Researcher: The surface this binder covers is a largely helical patch of a mycobacterial limonene-1,2-epoxide hydrolase, mixing acidic and aromatic side chains. The binder is an 88-residue minibinder.

Target: MTDHPHAASALKFFDAWNTDFPTMCASFHEYFAEDAIWWNTPVFPQVHGVDEAYEQILRPSNESSLAMDRIHVETLNIAQVGNLVYNERIDHIIRADGSVALSIPICGVIEFNEDGLIKHFRDYCDTTALVAAMAGDQ

Starting design: GESLEEVLKRLAEAYKEFLGSEVSSKNFRKLSKVMTAFIRVYKESGIESEDLEELAGDVRDIQMKMYKDREKIKDAVKSSLKKVEKIL

How do they meet?

Modeller: Every structure and binding verdict here is computed; none is measured. The binder's second helix lies against target His29 and Glu30, while its third covers target Pro22, Cys25 and Tyr54. Each step mutates the incumbent, the best design so far, and is judged against it.

Researcher: With leucine in place of Arg29 and lysine in place of Arg60, does the binder match, exceed or fall short of the starting design?

Modeller: It is predicted to fall short. Arg29 hydrogen-bonds to the backbone of target His29 and rests against Glu30 and Leu117, while Arg60 pairs with target Asp20. The variant has no reliable pose. Lysine keeps the charge and leucine does not, making leucine the likelier culprit.

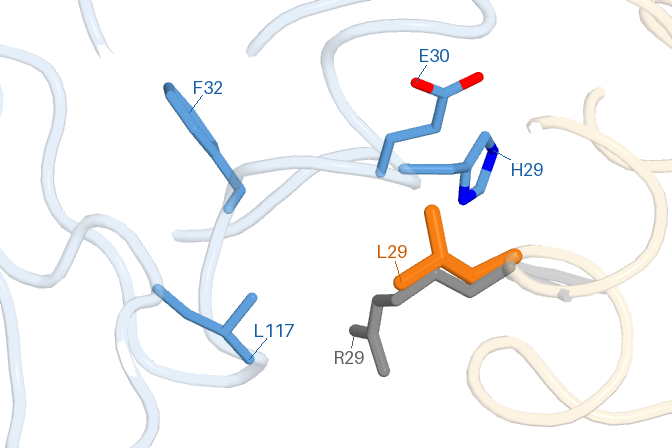
Leucine in place of Arg29, overlaid on the earlier pose near target His29, Glu30 and Leu117, with the old side chain gray, the new orange and target residues blue. These views use one predicted model apiece and draw its polar contacts as dashes; a bond that most other predictions lack is treated as absent in the text.

Researcher: Would phenylalanine in place of Arg29 be preferred?

Modeller: No, the incumbent is predicted to bind better. This mutation alone leaves the docking uncertain. A ring offers bulk, but presumably cannot replace arginine's hydrogen bond or its charge beside target Glu30.

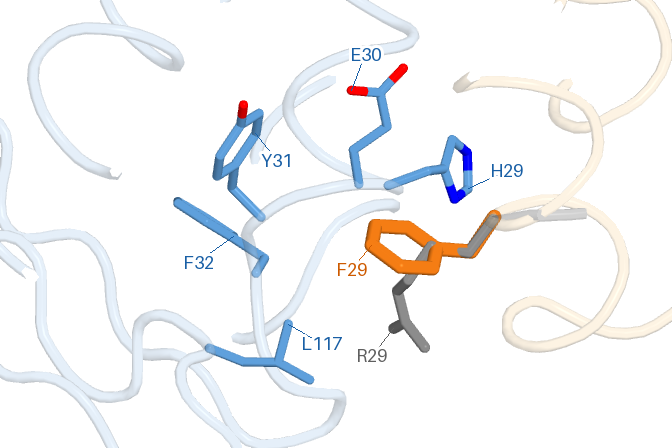
Phenylalanine in place of Arg29, overlaid on the earlier pose near target His29, Glu30 and Leu117.

Researcher: What is the impact of lysine in place of Arg60, with glutamate in place of Lys68?

Modeller: Predicted binding strength increases, and both are carried forward. Lys60 preserves the salt bridge to target Asp20 and the contact with Pro22. Lys68 has no steady partner, whereas Glu68 lies against target Tyr54 and hydrogen-bonds to it. That may explain the gain, though the mutations arrive together.

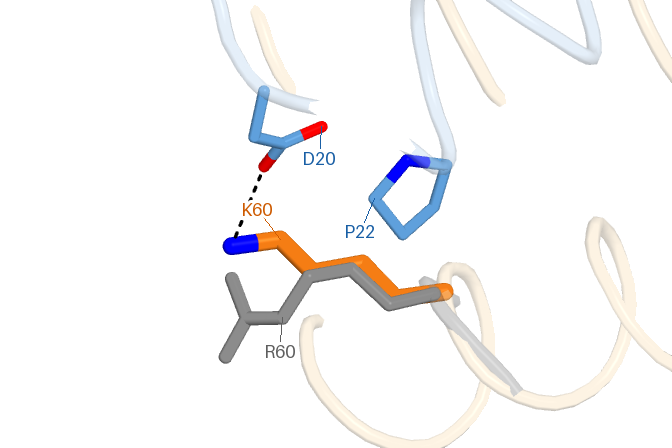
Lysine in place of Arg60, with target Asp20 and Pro22.

Researcher: Could proline in place of Arg29 and alanine in place of Met66 boost affinity?

Modeller: No, predicted binding drops sharply, with no dependable pose. Arg29's hydrogen bonds to the backbone of target His29 and Phe32 become impossible, and proline tends to disrupt helices. Alanine is probably too short to reach target His29 as Met66 does.

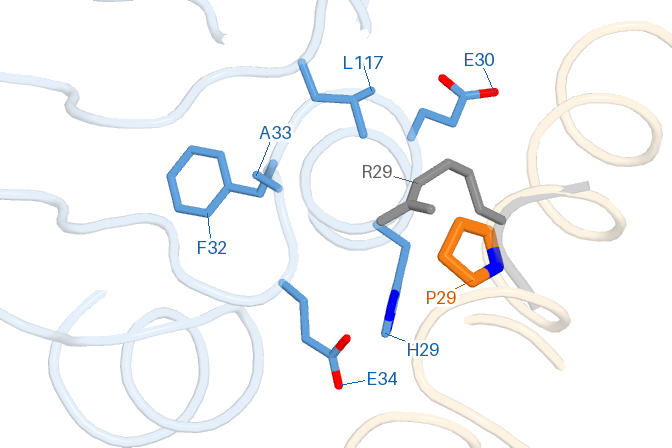
Proline in place of Arg29, overlaid on the earlier pose near target His29, Glu30 and Phe32.

Researcher: What is your verdict on leucine in place of Ser25 and isoleucine in place of Arg29?

Modeller: Strongly unfavourable; predicted binding goes down. Both original side chains in the second helix hydrogen-bond to target His29, which neither hydrocarbon replacement can do. No trustworthy pose emerges to separate their effects.

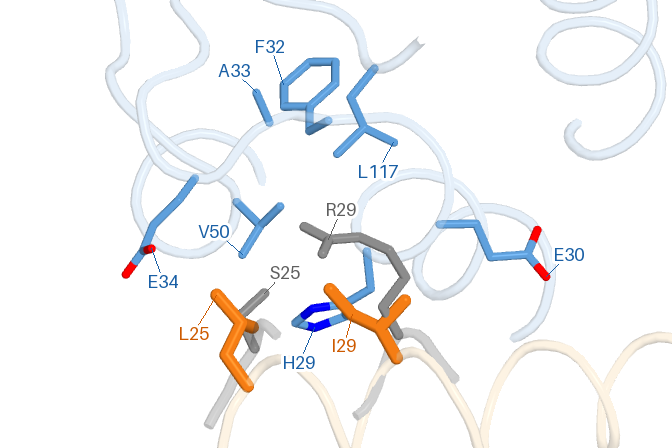
Leucine in place of Ser25 and isoleucine in place of Arg29, overlaid on the earlier pose near target His29 and Glu30.

Researcher: Would isoleucine in place of Thr36, with arginine in place of Lys60, set the binder back?

Modeller: No, the prediction is more like standing still, and the incumbent stays. Thr36 only grazes target Thr23, Ala26 and Glu30, while isoleucine settles against Thr23, Ala26 and Ser27 without evident benefit. Arginine keeps the bridge to target Asp20, suggesting either positive side chain serves.

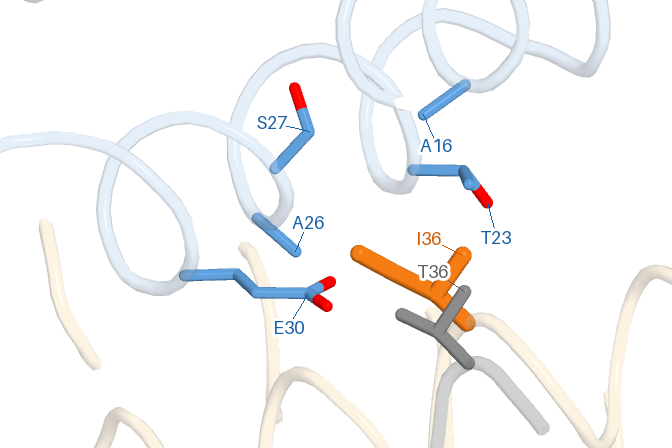
Isoleucine in place of Thr36, with target Thr23, Ala26 and Ser27.

Researcher: How does asparagine in place of both Thr36 and Met66 compare with the incumbent?

Modeller: It falls far short in the prediction, and its placement is uncertain. Thr36 has little contact to lose, but Met66 leans on target His29. Asparagine is short, polar and a poor helix former, so packing or helix stability could suffer.

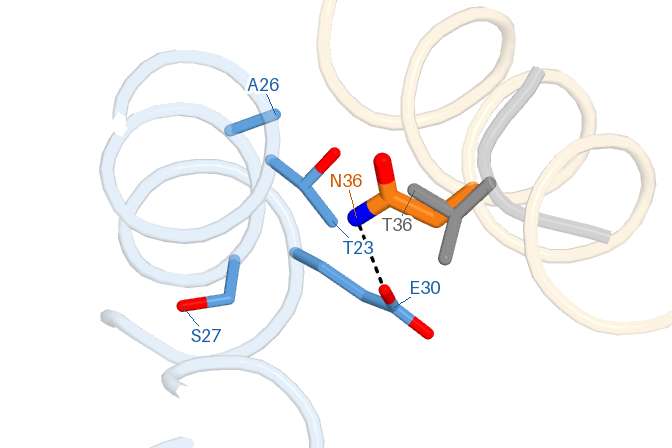
Asparagine in place of Thr36, with target Thr23, Ala26 and Glu30.

Researcher: Would glycine in place of Ser25 and asparagine in place of Arg70 be preferred?

Modeller: Yes, this variant is predicted to bind better and becomes the incumbent. Ser25's hydrogen bond to target His29 disappears, as does the salt bridge from binder Arg70, in the fourth helix, to target Asp51. Neither replacement has a steady contact. However, binder Arg29 now packs against target His29, and binder Glu68 pairs with target Arg59, despite nearing the like-charged Glu55. The benefit may be indirect.

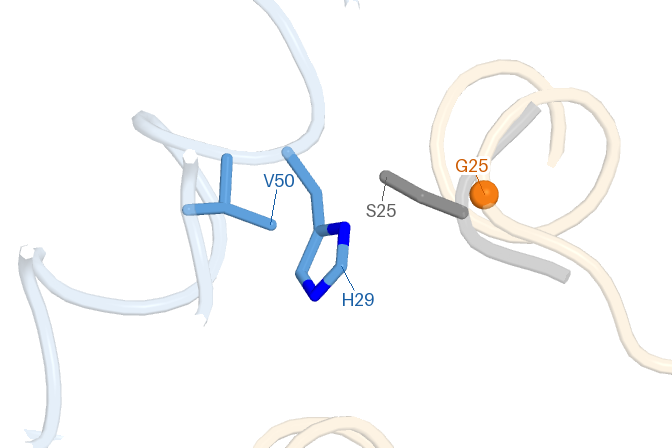
Glycine in place of Ser25, with target His29 and Val50.

Researcher: What do glutamine in place of Arg40 and valine in place of Ile73 do?

Modeller: Computed binding strength increases, so both stay. Arg40 has no steady partner in the incumbent, whereas glutamine's amide hydrogen-bonds to target Asp15 and Thr19. Position 73 makes no lasting contact either way. Binder Ser32 gains hydrogen bonds to target Ala26 and Glu30, while the previous step's new contacts fade. Glutamine is a plausible but unproven cause.

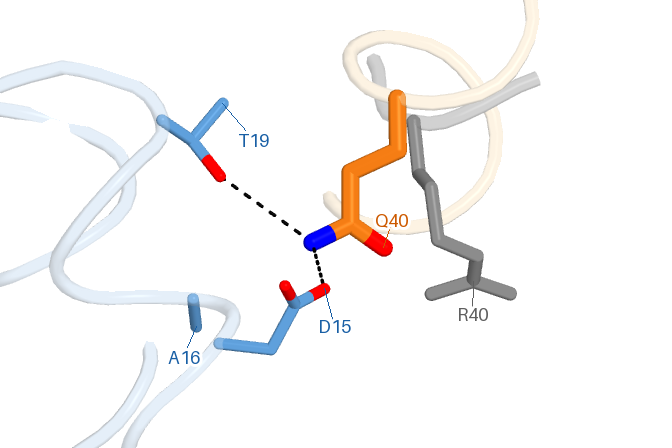
Glutamine in place of Arg40, with target Asp15 and Thr19.

Researcher: Could arginine in place of Phe28 and glutamine in place of Met64 strengthen binding?

Modeller: No, they are expected to weaken it greatly, and no clear pose remains. Phe28 rests on target His29, and Met64 nestles among target Phe21, Pro22, Cys25 and Tyr54. Polar replacements probably suit this hydrophobic packing poorly.

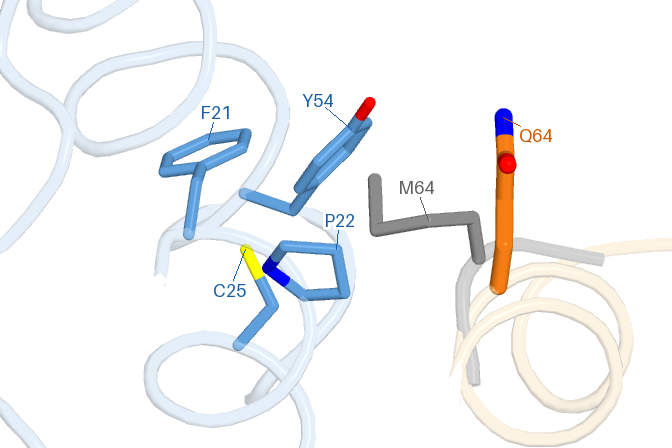
Glutamine in place of Met64, with target Phe21, Pro22, Cys25 and Tyr54.

Researcher: How would you judge methionine in place of Ile39?

Modeller: Favourably; predicted binding goes up, giving a new incumbent. Both side chains merely brush target Thr19, Asp20 and Thr23, so direct contacts don't explain it. Elsewhere, binder Lys43 gains a hydrogen bond to the backbone of target Asn18. Binder Arg29 and Ser32 lose hydrogen bonds but gain packing against target His29 and Ala26, respectively. Flexible methionine may let the second helix settle differently.

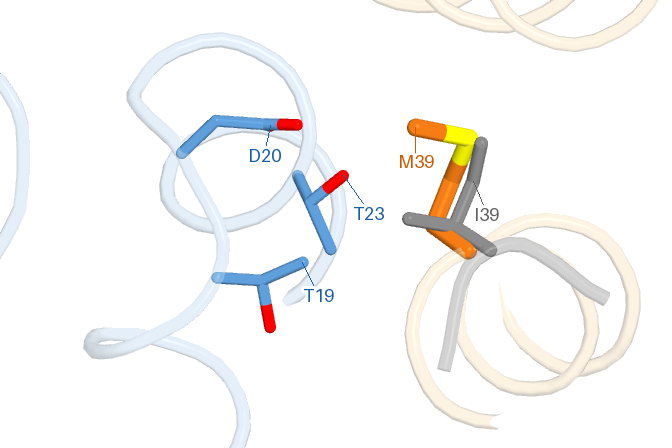
Methionine in place of Ile39, with target Thr19, Asp20 and Thr23.

Researcher: Would glutamate in place of Ser32 and isoleucine in place of Glu68 be a step backward?

Modeller: Yes, modelled binding worsens greatly, with no convincing pose. Small Ser32 fits against target Ala26, where glutamate might be crowded or repelled by nearby Glu30. Isoleucine cannot supply Glu68's hydrogen bond to target Tyr54.

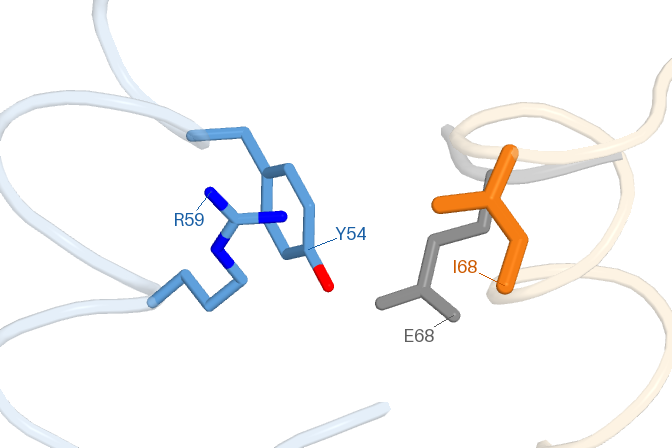
Isoleucine in place of Glu68, overlaid on the earlier pose near target Tyr54 and Arg59.

Researcher: Where do tyrosine in place of Met64 and tryptophan in place of Tyr67 leave the binder?

Modeller: Far short of the incumbent's predicted binding. Tyr67 hydrogen-bonds to the backbone of target Cys25 and fits among His29, Val50 and Tyr54, beside Met64's hydrophobic patch. The variant docks unreliably, perhaps because larger side chains overfill this stretch of the third helix's interface.

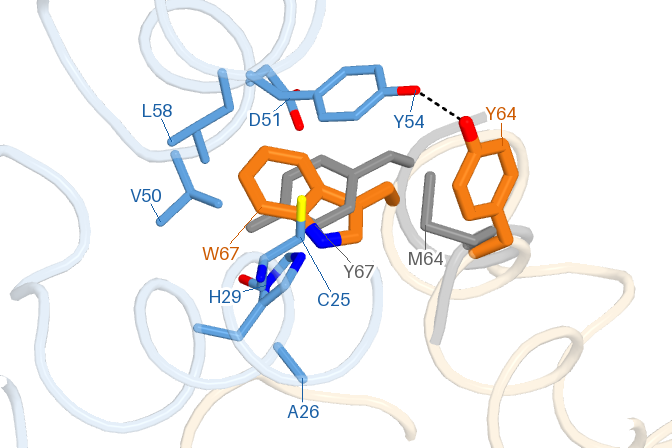
Tyrosine in place of Met64 and tryptophan in place of Tyr67, with target Cys25, His29, Val50 and Tyr54.

Researcher: Would leucine in place of Arg29 and aspartate in place of Glu68 be preferred?

Modeller: No, the incumbent is predicted to bind far better. Leucine again removes arginine's charge and its hydrogen bond to the backbone of target Phe32. Aspartate stays acidic but may be too short for target Tyr54. Without a credible pose, that remains an inference.

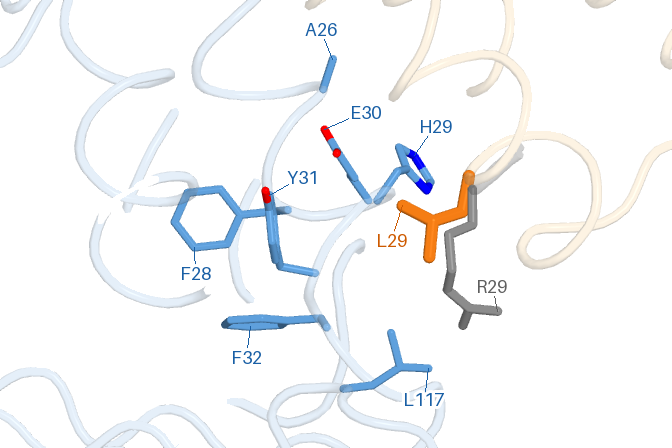
Leucine in place of Arg29, overlaid on the earlier pose near target His29, Glu30 and Phe32.

Researcher: What effect does valine in place of Lys26 have?

Modeller: Predicted binding strength decreases steeply. Lys26 has no steady contact, while valine touches target Glu34, and binder Arg29 and Ser32 trade some packing for backbone hydrogen bonds. These changes hardly explain the loss. Lysine's charge may matter near this acidic surface, or valine may strain the helix.

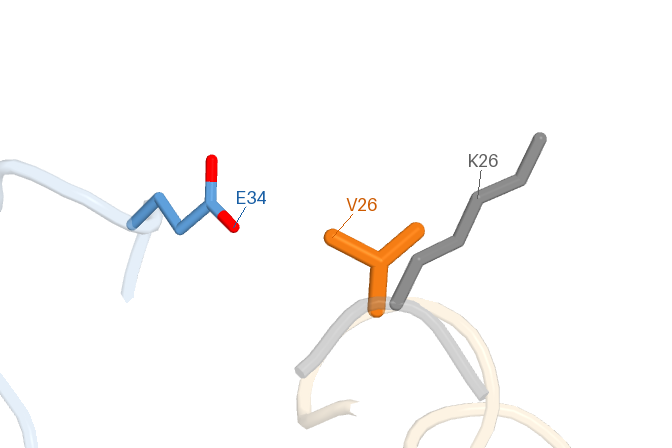
Valine in place of Lys26, with target Glu34.

Researcher: Could serine in place of Met64 and tyrosine in place of Glu68 raise affinity?

Modeller: No, they are expected to reduce it severely, leaving the pose unresolved. Serine is probably too small to cover target Phe21, Pro22 and Tyr54, and tyrosine puts a bulky ring where glutamate bonds to Tyr54.

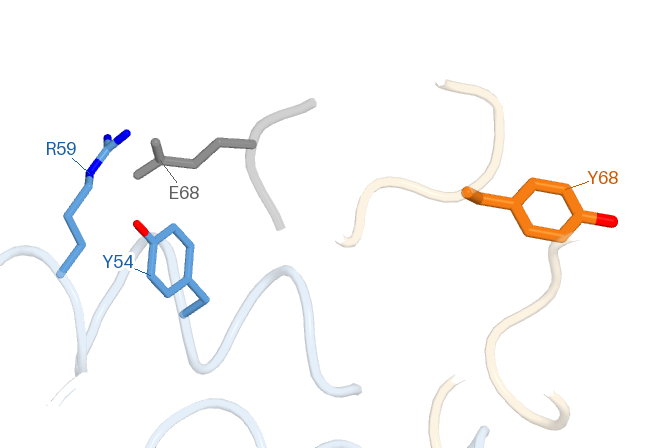
Tyrosine in place of Glu68, overlaid on the earlier pose near target Tyr54 and Arg59.

Researcher: And your verdict on methionine in place of both Lys26 and Glu68?

Modeller: Very unfavourable in the prediction. Met68 only skims target Tyr54, losing the hydrogen bond, and Met26 finds no steady partner. Methionine suits helices, so lost charge would better explain both results at position 26, though the mutation at 68 confounds this.

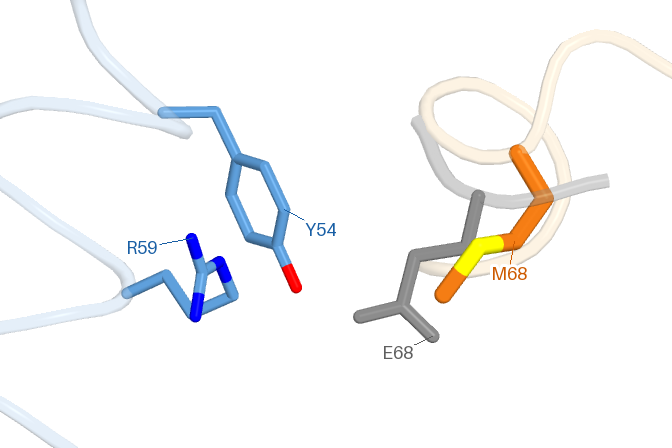
Methionine in place of Glu68, with target Tyr54 and Arg59.

Researcher: Would histidine in place of Lys60 and methionine in place of Gln63 be a setback?

Modeller: Yes, computed binding worsens greatly. Histidine, usually neutral, turns the salt bridge with target Asp20 into a hydrogen bond. Methionine keeps glutamine's packing against target Pro22, Thr23 and Ala26 but loses its hydrogen bonds to Thr23. Packing alone seems insufficient here.

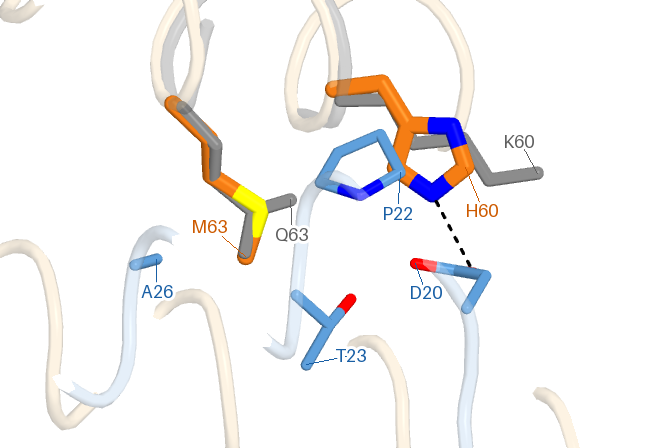
Histidine in place of Lys60 and methionine in place of Gln63, with target Asp20, Pro22, Thr23 and Ala26.

Researcher: How does aspartate in place of Phe28 measure up to the incumbent?

Modeller: It falls far below in predicted binding. Phenylalanine's contact with target His29 vanishes, and aspartate makes none that lasts. Binder Arg29 and Ser32 also lose packing, so the ring may help seat the whole second helix.

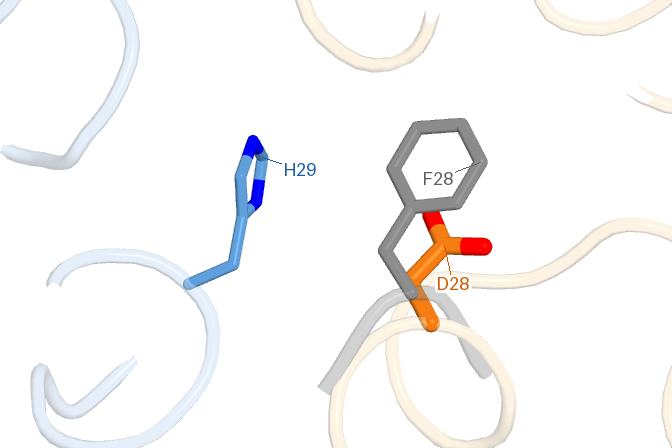
Aspartate in place of Phe28, with target His29.

Researcher: Which design is best overall?

Modeller: The one that gains Met39 and also carries Gly25, Gln40, Lys60, Glu68, Asn70 and Val73. It is predicted to bind far better than the start, with a confidently modelled interface.

Final design: GESLEEVLKRLAEAYKEFLGSEVSGKNFRKLSKVMTAFMQVYKESGIESEDLEELAGDVKDIQMKMYEDNEKVKDAVKSSLKKVEKIL

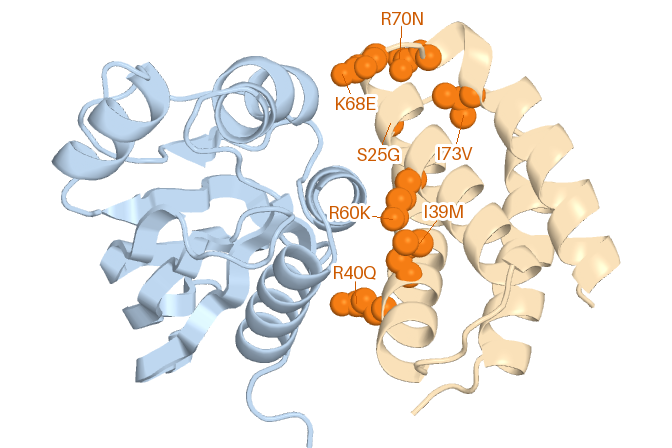
The final complex, with the target pale blue, the binder pale orange and side chains that differ from the start as orange spheres.

Researcher: What does this target want from a binder?

Modeller: Around target His29 and Glu30, the predictions favor an aromatic ring at binder position 28, arginine at 29 and lysine nearby at 26, with methionine at 39 further along that helix. On the third helix, they favor lysine or arginine at 60 for target Asp20, glutamine at 63 for Thr23 and glutamate at 68 for Tyr54. Binder Met64, Met66 and Tyr67 supply the hydrophobic packing. Most third-helix preferences rest on paired mutations and are less certain.

The predictions argue against hydrophobic replacements at 26, 29 or 68, charges at 28 or 32, and resizing the side chains at 64 and 67. They do not reward every contact: extra packing at 36 brings no evident gain, and the salt bridge to target Asp51 appears dispensable.